# Refining a minibinder against THEM4, substitution by substitution

The target was the acyl-coenzyme A thioesterase THEM4 from Bacteroidota, possibly a single domain of it: MKKILNPYSTLDGYSCFGCSPKNSLGLQMNFIEEGDAVVCHWSPRDEFQGFPNTLHGGIQATLLDEIASWVIMVKLKTAGVTSRLDTRYLKPLKMTDTPITITARIEGQRLNQVIVDASITNVHGVICTTARVTYAVFSEEVARRRLYYPDYKRFFDEEAEK

The starting design was a 91-residue minibinder: DEELEKFLEVLEEIAKFKSADEVKEFLKNNKEAARILNEYGGEGADKISRKLADNGYFSFLFKDDDDDEVVISLLYDPETGEFEIQVYHFQ

The two are predicted to dock like this:
């Protein structure tokens, strides 16, 4: 189990809704590497409710999309864009059944297309929501120039600054 | 824009090939095409052909006349010998 740092946090103007620790209106996700998975332990704020005591389905989809980008960046050492997010809401995710655990793994890859399987598990170990994310990855230089992909070592080592 | 048209003409030529080796040979024999791909891909011809053969794709970053960024990915399926071009627009 290995903490994943956020090297984007030093990027000027960085305010990602999913993972920026400086975006007070955002989800402020942080991640750990666990075998072949990336994992986020997370608790909602009340502002993220849909129906009473239920985490908004759109917030759940955002959690799943964000962790998919992180498993790509950490495991494939590049970045890209989401082309498809297929979300299944299996059971209501109650605000009172937190913290939740979001988990993602690469299921497969063909050419530049990567399939990520992700899920949300409540505090009781119940899988409430799943997604299959289709991701189009770019080659390293484009990821660096357009998506600001950092030196890979910065995900795990604060001293590995450029 | 004139630079994008030249780039797309090179990709159209490459898309007619059936192997990454043909791409390598084309770029070896066409210095202007190699220069154009190096400018937008940041890599030389040997590395582009190797990544197409090994990974099945390579990406290029282009900025149009309106300063919009466009990413173009060239895909190569070694089982069919077919190339595909994907375009992603960024604002």
């Amino acid at each position: 189990m290995k903490k994943i740092l956020n090297p984007y946090s030093t990027l000027d103007g960085y305010s990602c809704f999913g993972c920026s620790p400086k975006n007070s209106l955002g989800l402020q996700m942080n991640f750990i590497e666990e075998g072949d998975a990336v994992v986020c332990h997370w608790s909602p704020r009340d502002e993220f409710q849909g129906f009473p005591n239920t985490l908004h389905g759109g917030i759940q989809a955002t959690l799943l999309d964000e962790i998919a980008s992180w498993v790509i960046m950490v495991k494939l050492k590049t970045a890209g864009v989401t082309s498809r997010l297929d979300t299944r809401y299996l059971k209501p995710l109650k605000m009172t059944d937190t913290p939740i655990t979001i988990t993602a793994r690469i299921e497969g890859q063909r050419l530049n297309q990567v399939i990520v399987d992700a899920s949300i598990t409540n505090v009781h170990g119940v899988i409430c929501t799943t997604a299959r994310v289709t991701y189009a990855v770019f080659s390293e230089e484009v990821a660096r120039r357009r998506l600001y992909y950092p030196d890979y070592k910065r995900f795990f080592d604060e001293e590995a600054e450029k | 824009d004139e630079e994008l048209e030249k780039f797309l003409e090179v990709l159209e030529e490459i898309a007619k090939f059936k192997s990454a080796d043909e791409v390598k040979e084309f770029l070896k024999n066409n210095k202007e095409a190699a220069r154009i791909l190096n400018e937008y891909g940041g890599e030389g011809a040997d590395k582009i052909s190797r990544k197409l053969a090994d990974n099945g794709y390579f990406s290029f970053l282009f900025k149009d006349d309106d300063d919009d960024e466009v990413v173009i990915s060239l895909l190569y399926d070694p089982e069919t010998g077919e190339f595909e071009i994907q375009v992603y627009h960024f604002q």

The binder's three strands faced a site with a hydrophobic patch formed by target Val81, Ala136, Phe138 and Val142. The site also included a loop bearing Leu111 and Asn112, and a charged helix bearing Glu140, Glu141, Arg145 and Arg146.

All structures and binding changes here were predicted by a model, and none was measured. Each trial altered the reference, meaning the best binder design so far.

## Trial 1

Changing tyrosine 57 to phenylalanine and leucine 61 to histidine gave a poorer predicted binder. Both sat in the first strand, where Tyr57 had lain against target Leu111, Asn112 and Val137 through Ser139, and Leu61 against Arg145 and Arg146. The variant could not be placed reliably, so either the lost hydroxyl or the more polar histidine may have mattered.

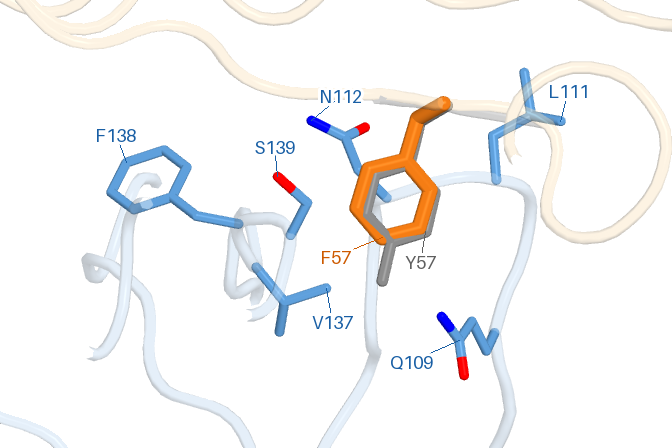
Tyrosine 57 to phenylalanine near target Leu111, Asn112 and Phe138, with the old side chain gray, the new one orange and target residues blue. Dashes in these pictures mark polar contacts in a single prediction; the text counts only contacts that most of the models share.

## Trial 2

Phenylalanine 58 to leucine, with phenylalanine 90 to tyrosine, had a negative predicted effect. First-strand Phe58 had grazed target Ser139, while third-strand Phe90 had rested on target Val81, Phe138 and Arg146. A hydroxyl might suit that largely nonpolar patch badly, but no dependable binding pose emerged to show it.

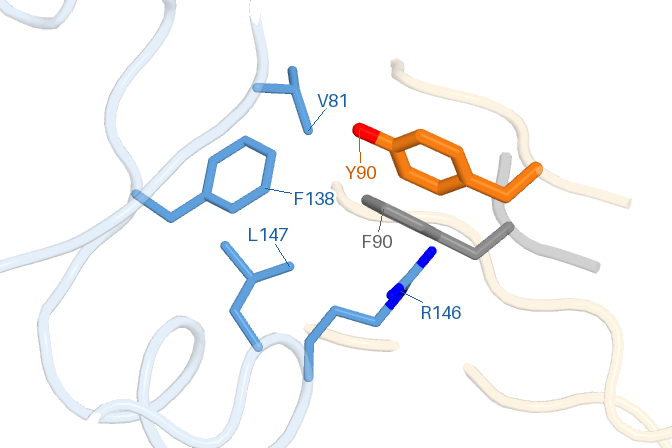
Phenylalanine 90 to tyrosine beside target Val81, Phe138, Arg146 and Leu147.

## Trial 3

Changing glutamate 43 to glutamine left predicted binding about the same. This loop residue went from scarcely meeting target Glu141 to hydrogen bonding with it. A neutral amide is a reasonable partner for a carboxylate, yet it brought no clear advantage, and the starting design remained the reference.

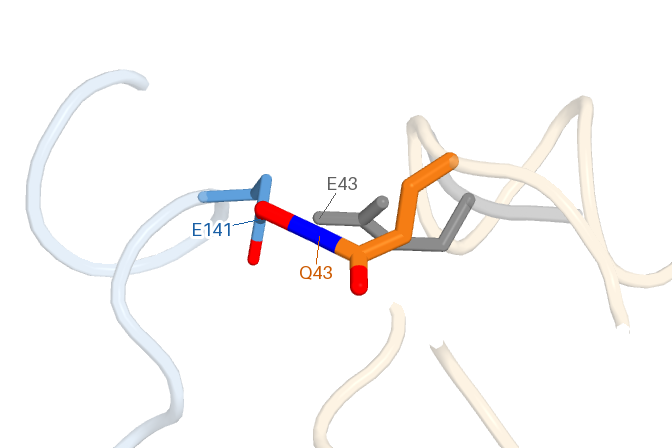
Glutamate 43 to glutamine beside target Glu141.

## Trial 4

Glutamate 69 to aspartate produced a predicted gain. The shorter second-strand residue kept both its packing and its salt bridge with target Arg146, and binder Phe58 now settled against target Ser139. Holding the same charge on a shorter tether may have let the sheet sit more snugly. This variant became the reference.

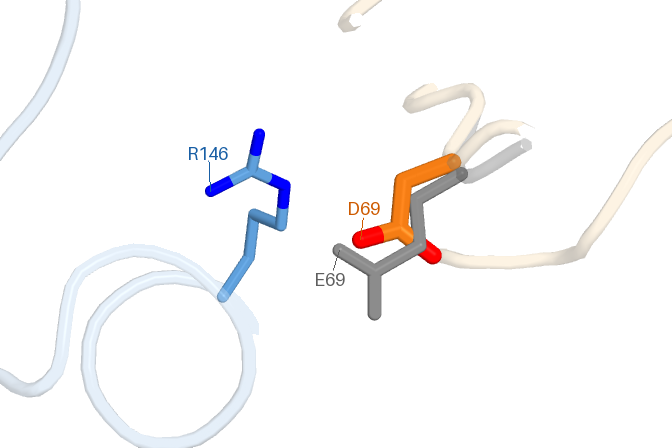
Glutamate 69 to aspartate beside target Arg146.

## Trial 5

With alanine 15 to leucine and tyrosine 76 to phenylalanine, the modelled interaction got stronger. The contacts do not explain why: position 15, in the first helix, had no stable target contact, and position 76, in the second strand, only brushed target Leu111 before and after. Both substitutions were carried forward.

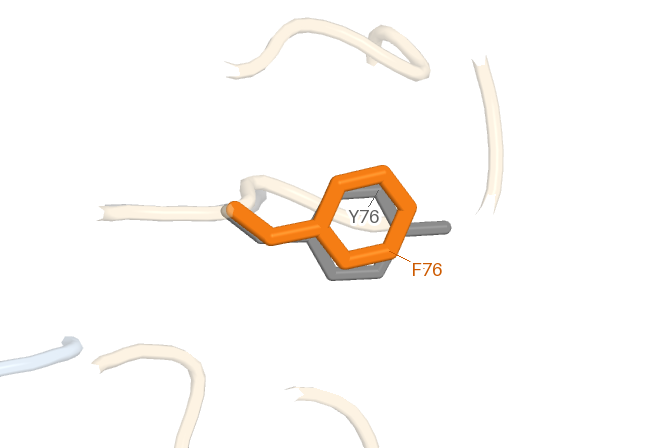
Tyrosine 76 to phenylalanine, with no target residue near enough to draw.

## Trial 6

Lysine 51 to serine had a neutral predicted effect and was not kept. Lys51, in the binder's fourth helix, had formed a salt bridge with target Glu140, whereas serine made no lasting contact. The bridge apparently contributed little, as is common when water competes for both charges.

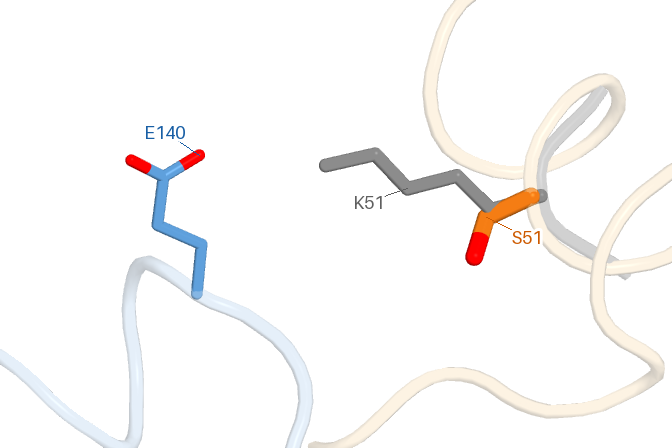
Lysine 51 to serine beside target Glu140.

## Trial 7

Tyrosine 40 to asparagine and glutamate 43 to aspartate together brought a predicted loss. Position 40, in the third helix, still skimmed target Arg145. Binder Glu43 had leaned on target Glu141 despite their like charges, and the shorter aspartate lost that contact. Binder Phe58 and Leu61 also lost their packing against target Ser139 and Val142, respectively. Neither substitution was tested alone.

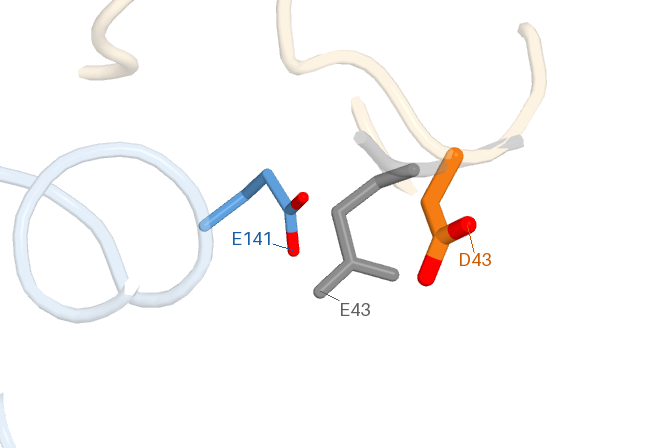
Glutamate 43 to aspartate beside target Glu141.

## Trial 8

Phenylalanine 76 to isoleucine, with phenylalanine 90 to leucine, made the modelled interaction weaker. Position 76 stayed marginal, and binder Leu75 gained contact with target Leu111. Binder Leu90 still met target Phe138 and Arg146 but no longer Val81. The larger ring may be needed to span this patch, although a cost from Ile76 cannot be excluded.

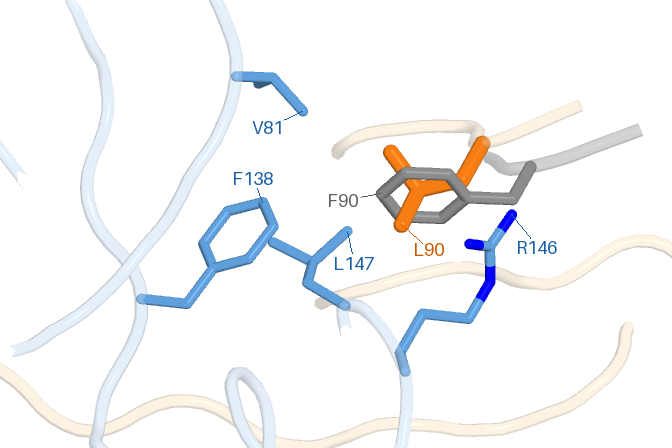
Phenylalanine 90 to leucine among target Val81, Phe138, Arg146 and Leu147.

## Trial 9

Asparagine 55 to serine and leucine 75 to tyrosine caused a large predicted loss. Position 55, in the fourth helix, remained at the fringe of target Leu111. In the second strand, Leu75 had rested on target Asn112; tyrosine did too, also hydrogen bonding to it and reaching Leu111. However, binder Gln86 lost its own hydrogen bond to Asn112, suggesting that the bulky ring disrupted a better arrangement.

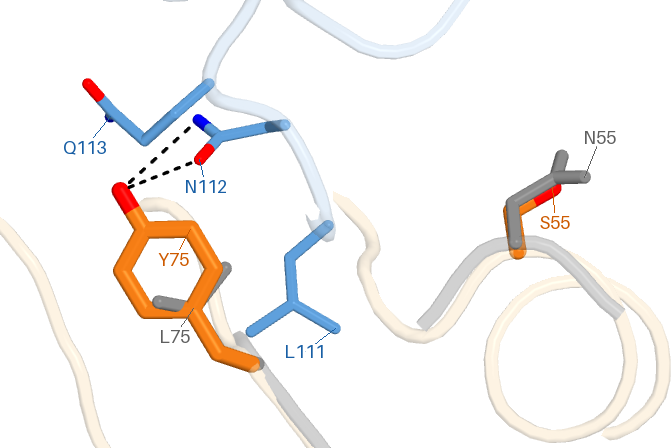
Leucine 75 to tyrosine and asparagine 55 to serine near target Leu111, Asn112 and Gln113.

## Trial 10

Glutamate 39 to lysine made no appreciable predicted difference, and the reference stood. Either side chain, projecting from the third helix, only grazed target Arg145. The position was probably too peripheral for even a charge reversal to matter.

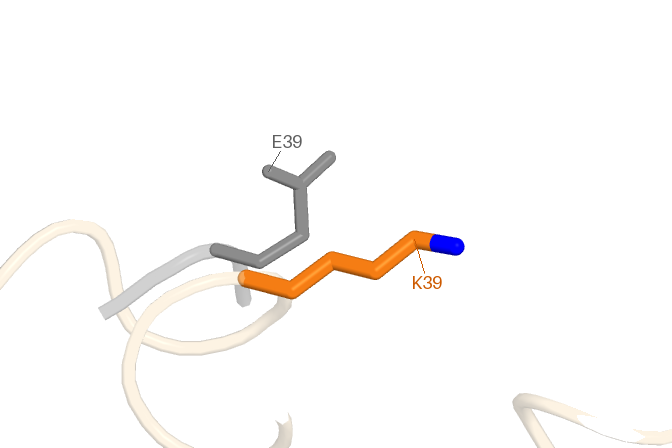
Glutamate 39 to lysine, with no target residue within drawing range.

## Trial 11

Serine 59 to arginine, combined with serine 73 to glutamate, gave a far poorer predicted binder. First-strand Ser59 had nestled against target Phe138, Ser139 and Val142, with hydrogen bonds to Ser139 involving both backbones. Second-strand Ser73 had lightly touched target Asn112 and Phe138. The model found no convincing placement for the variant, plausibly because long, charged side chains could not fit there.

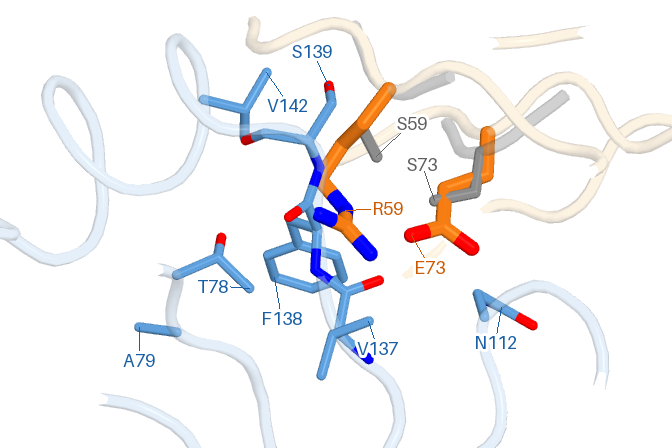
Serine 59 to arginine and serine 73 to glutamate, overlaid on the reference pose near target Asn112, Phe138, Ser139 and Val142.

## Trial 12

After changing asparagine 55 to lysine, the modelled interaction was essentially unchanged. The fourth-helix residue traded a faint contact with target Leu111 for a salt bridge to Glu140. As in trial 6, pairing with this glutamate seemed to count for little, and the substitution was dropped.

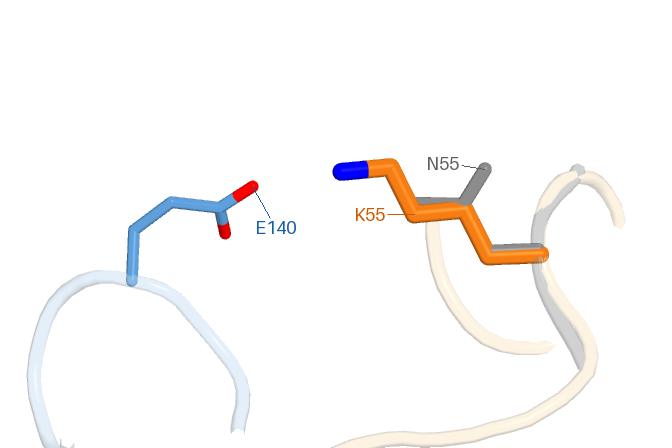
Asparagine 55 to lysine beside target Glu140.

## Trial 13

Phenylalanine 58 to glycine had a strongly negative predicted effect. Packing against target Ser139 dwindled to a slight touch, and neighbouring binder Tyr57 lost its packing there too. Glycine is flexible and a poor strand former, so removing the ring may have loosened this whole stretch.

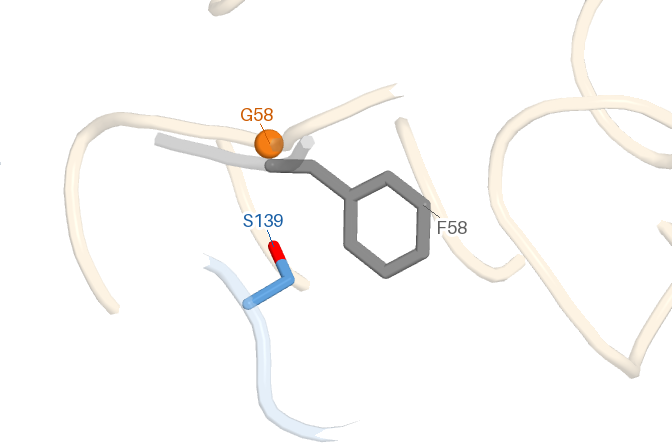
Phenylalanine 58 to glycine beside target Ser139.

## Trial 14

Tyrosine 88 to histidine yielded a comparable predicted binder and was not adopted. In the third strand, tyrosine had covered target Val81, Ala136 and Phe138, and histidine retained Val81 and Phe138. A smaller aromatic ring appeared sufficient here.

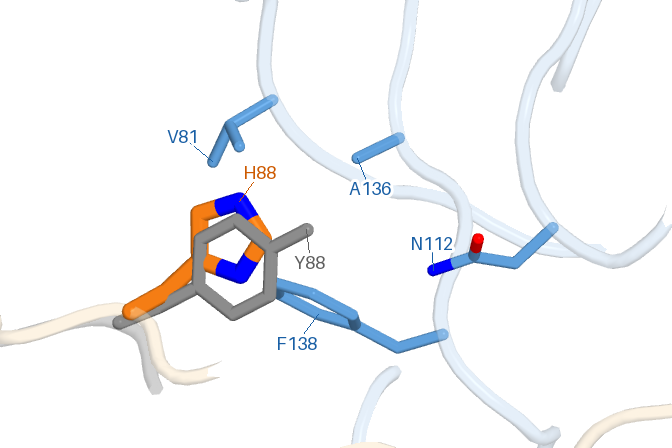
Tyrosine 88 to histidine among target Val81, Asn112, Ala136 and Phe138.

## Trial 15

Reverting phenylalanine 76 to tyrosine left predicted binding level, so the reference kept Phe76. Both rings merely brushed target Leu111. This suggests that binder Leu15 supplied more of the gain in trial 5, perhaps through packing within the binder.

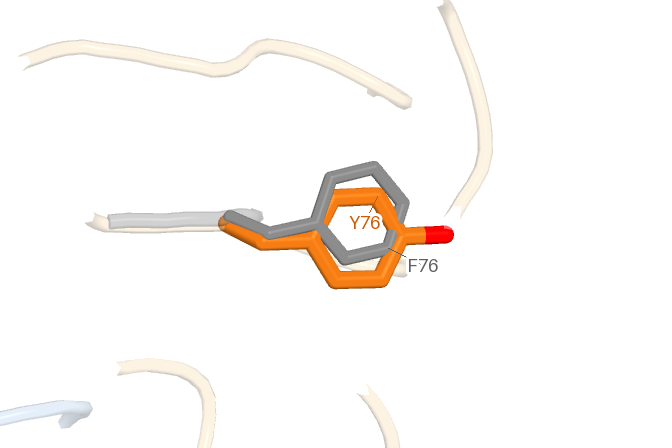
Phenylalanine 76 to tyrosine, with no target residue close enough to show.

## Trial 16

With phenylalanine 58 to arginine and glutamine 86 to asparagine, the modelled interaction got much weaker. Arg58 hardly reached target Ser139, and the shorter third-strand amide lost its hydrogen bond to target Asn112. Binder Glu43, Lys51 and Tyr57 lost contacts with target Glu141, Glu140 and Ser139, respectively, although binder Leu75 gained one with Leu111. The pattern echoed trials 9 and 13, so either substitution could have contributed.

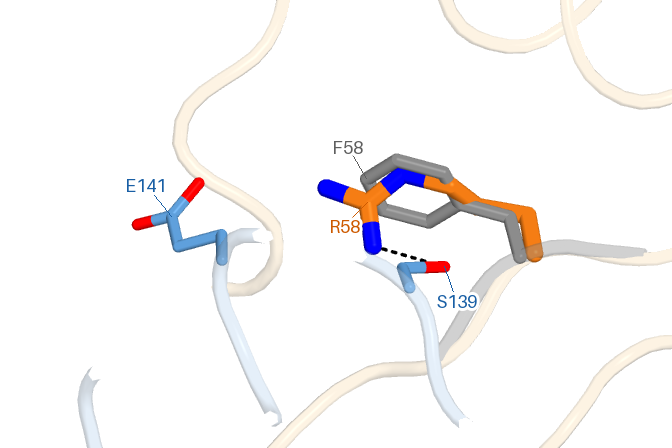
Phenylalanine 58 to arginine near target Ser139 and Glu141.

## Trial 17

Serine 73 to alanine resulted in a predicted loss. The second-strand serine had lightly touched target Asn112 and Phe138, and alanine kept only the touch on Asn112. The hydroxyl apparently mattered, though such faint contacts do not explain how.

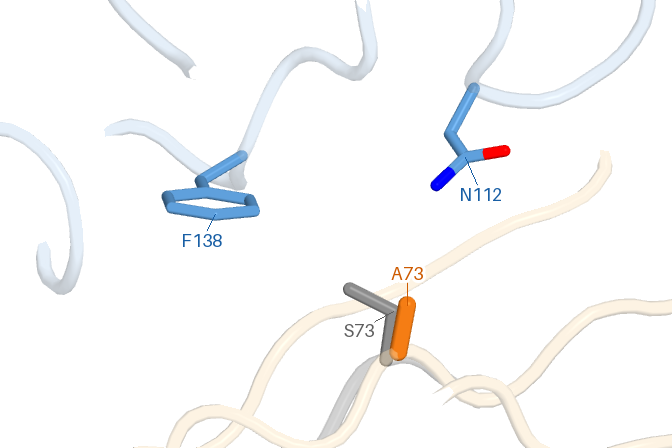
Serine 73 to alanine near target Asn112 and Phe138.

## The final design

The best design came from trial 5 and was a far better predicted binder than the start, with a confidently modelled interface. It carried alanine 15 to leucine, glutamate 69 to aspartate and tyrosine 76 to phenylalanine.

Its sequence was: DEELEKFLEVLEEILKFKSADEVKEFLKNNKEAARILNEYGGEGADKISRKLADNGYFSFLFKDDDDDDVVISLLFDPETGEFEIQVYHFQ

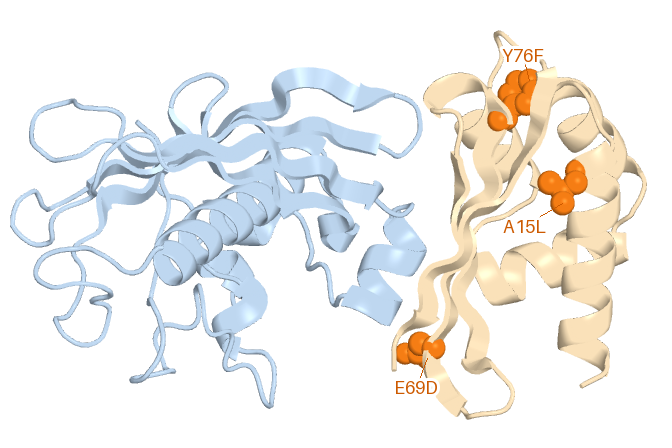
The final complex, with the target pale blue, the binder pale orange and side chains differing from the start as orange spheres.

## What this target wants from a binder

The predictions favor a sheet that covers target Phe138 and its neighbours with aromatic and aliphatic side chains: binder Tyr57, Leu61, Val71, Phe90 and a ring at position 88. They also favor Phe58 and a small Ser59 against target Ser139, and serine over alanine at binder position 73.

Around that core, the modelled preference is for aspartate over glutamate at binder position 69, facing target Arg146, and for Leu75 and Gln86 beside target Asn112. Binder Asp77 paired with target Arg110 but was never varied. Leu15, away from the interface, appears worth keeping.

The predictions argue against glycine at binder position 58. Paired substitutions, which are less conclusive, also discourage long charged residues at 58, 59 and 73, a bulky ring at 75, shorter side chains at 43 and 86, and replacing Phe90. Salt bridges to target Glu140 offered little predicted benefit.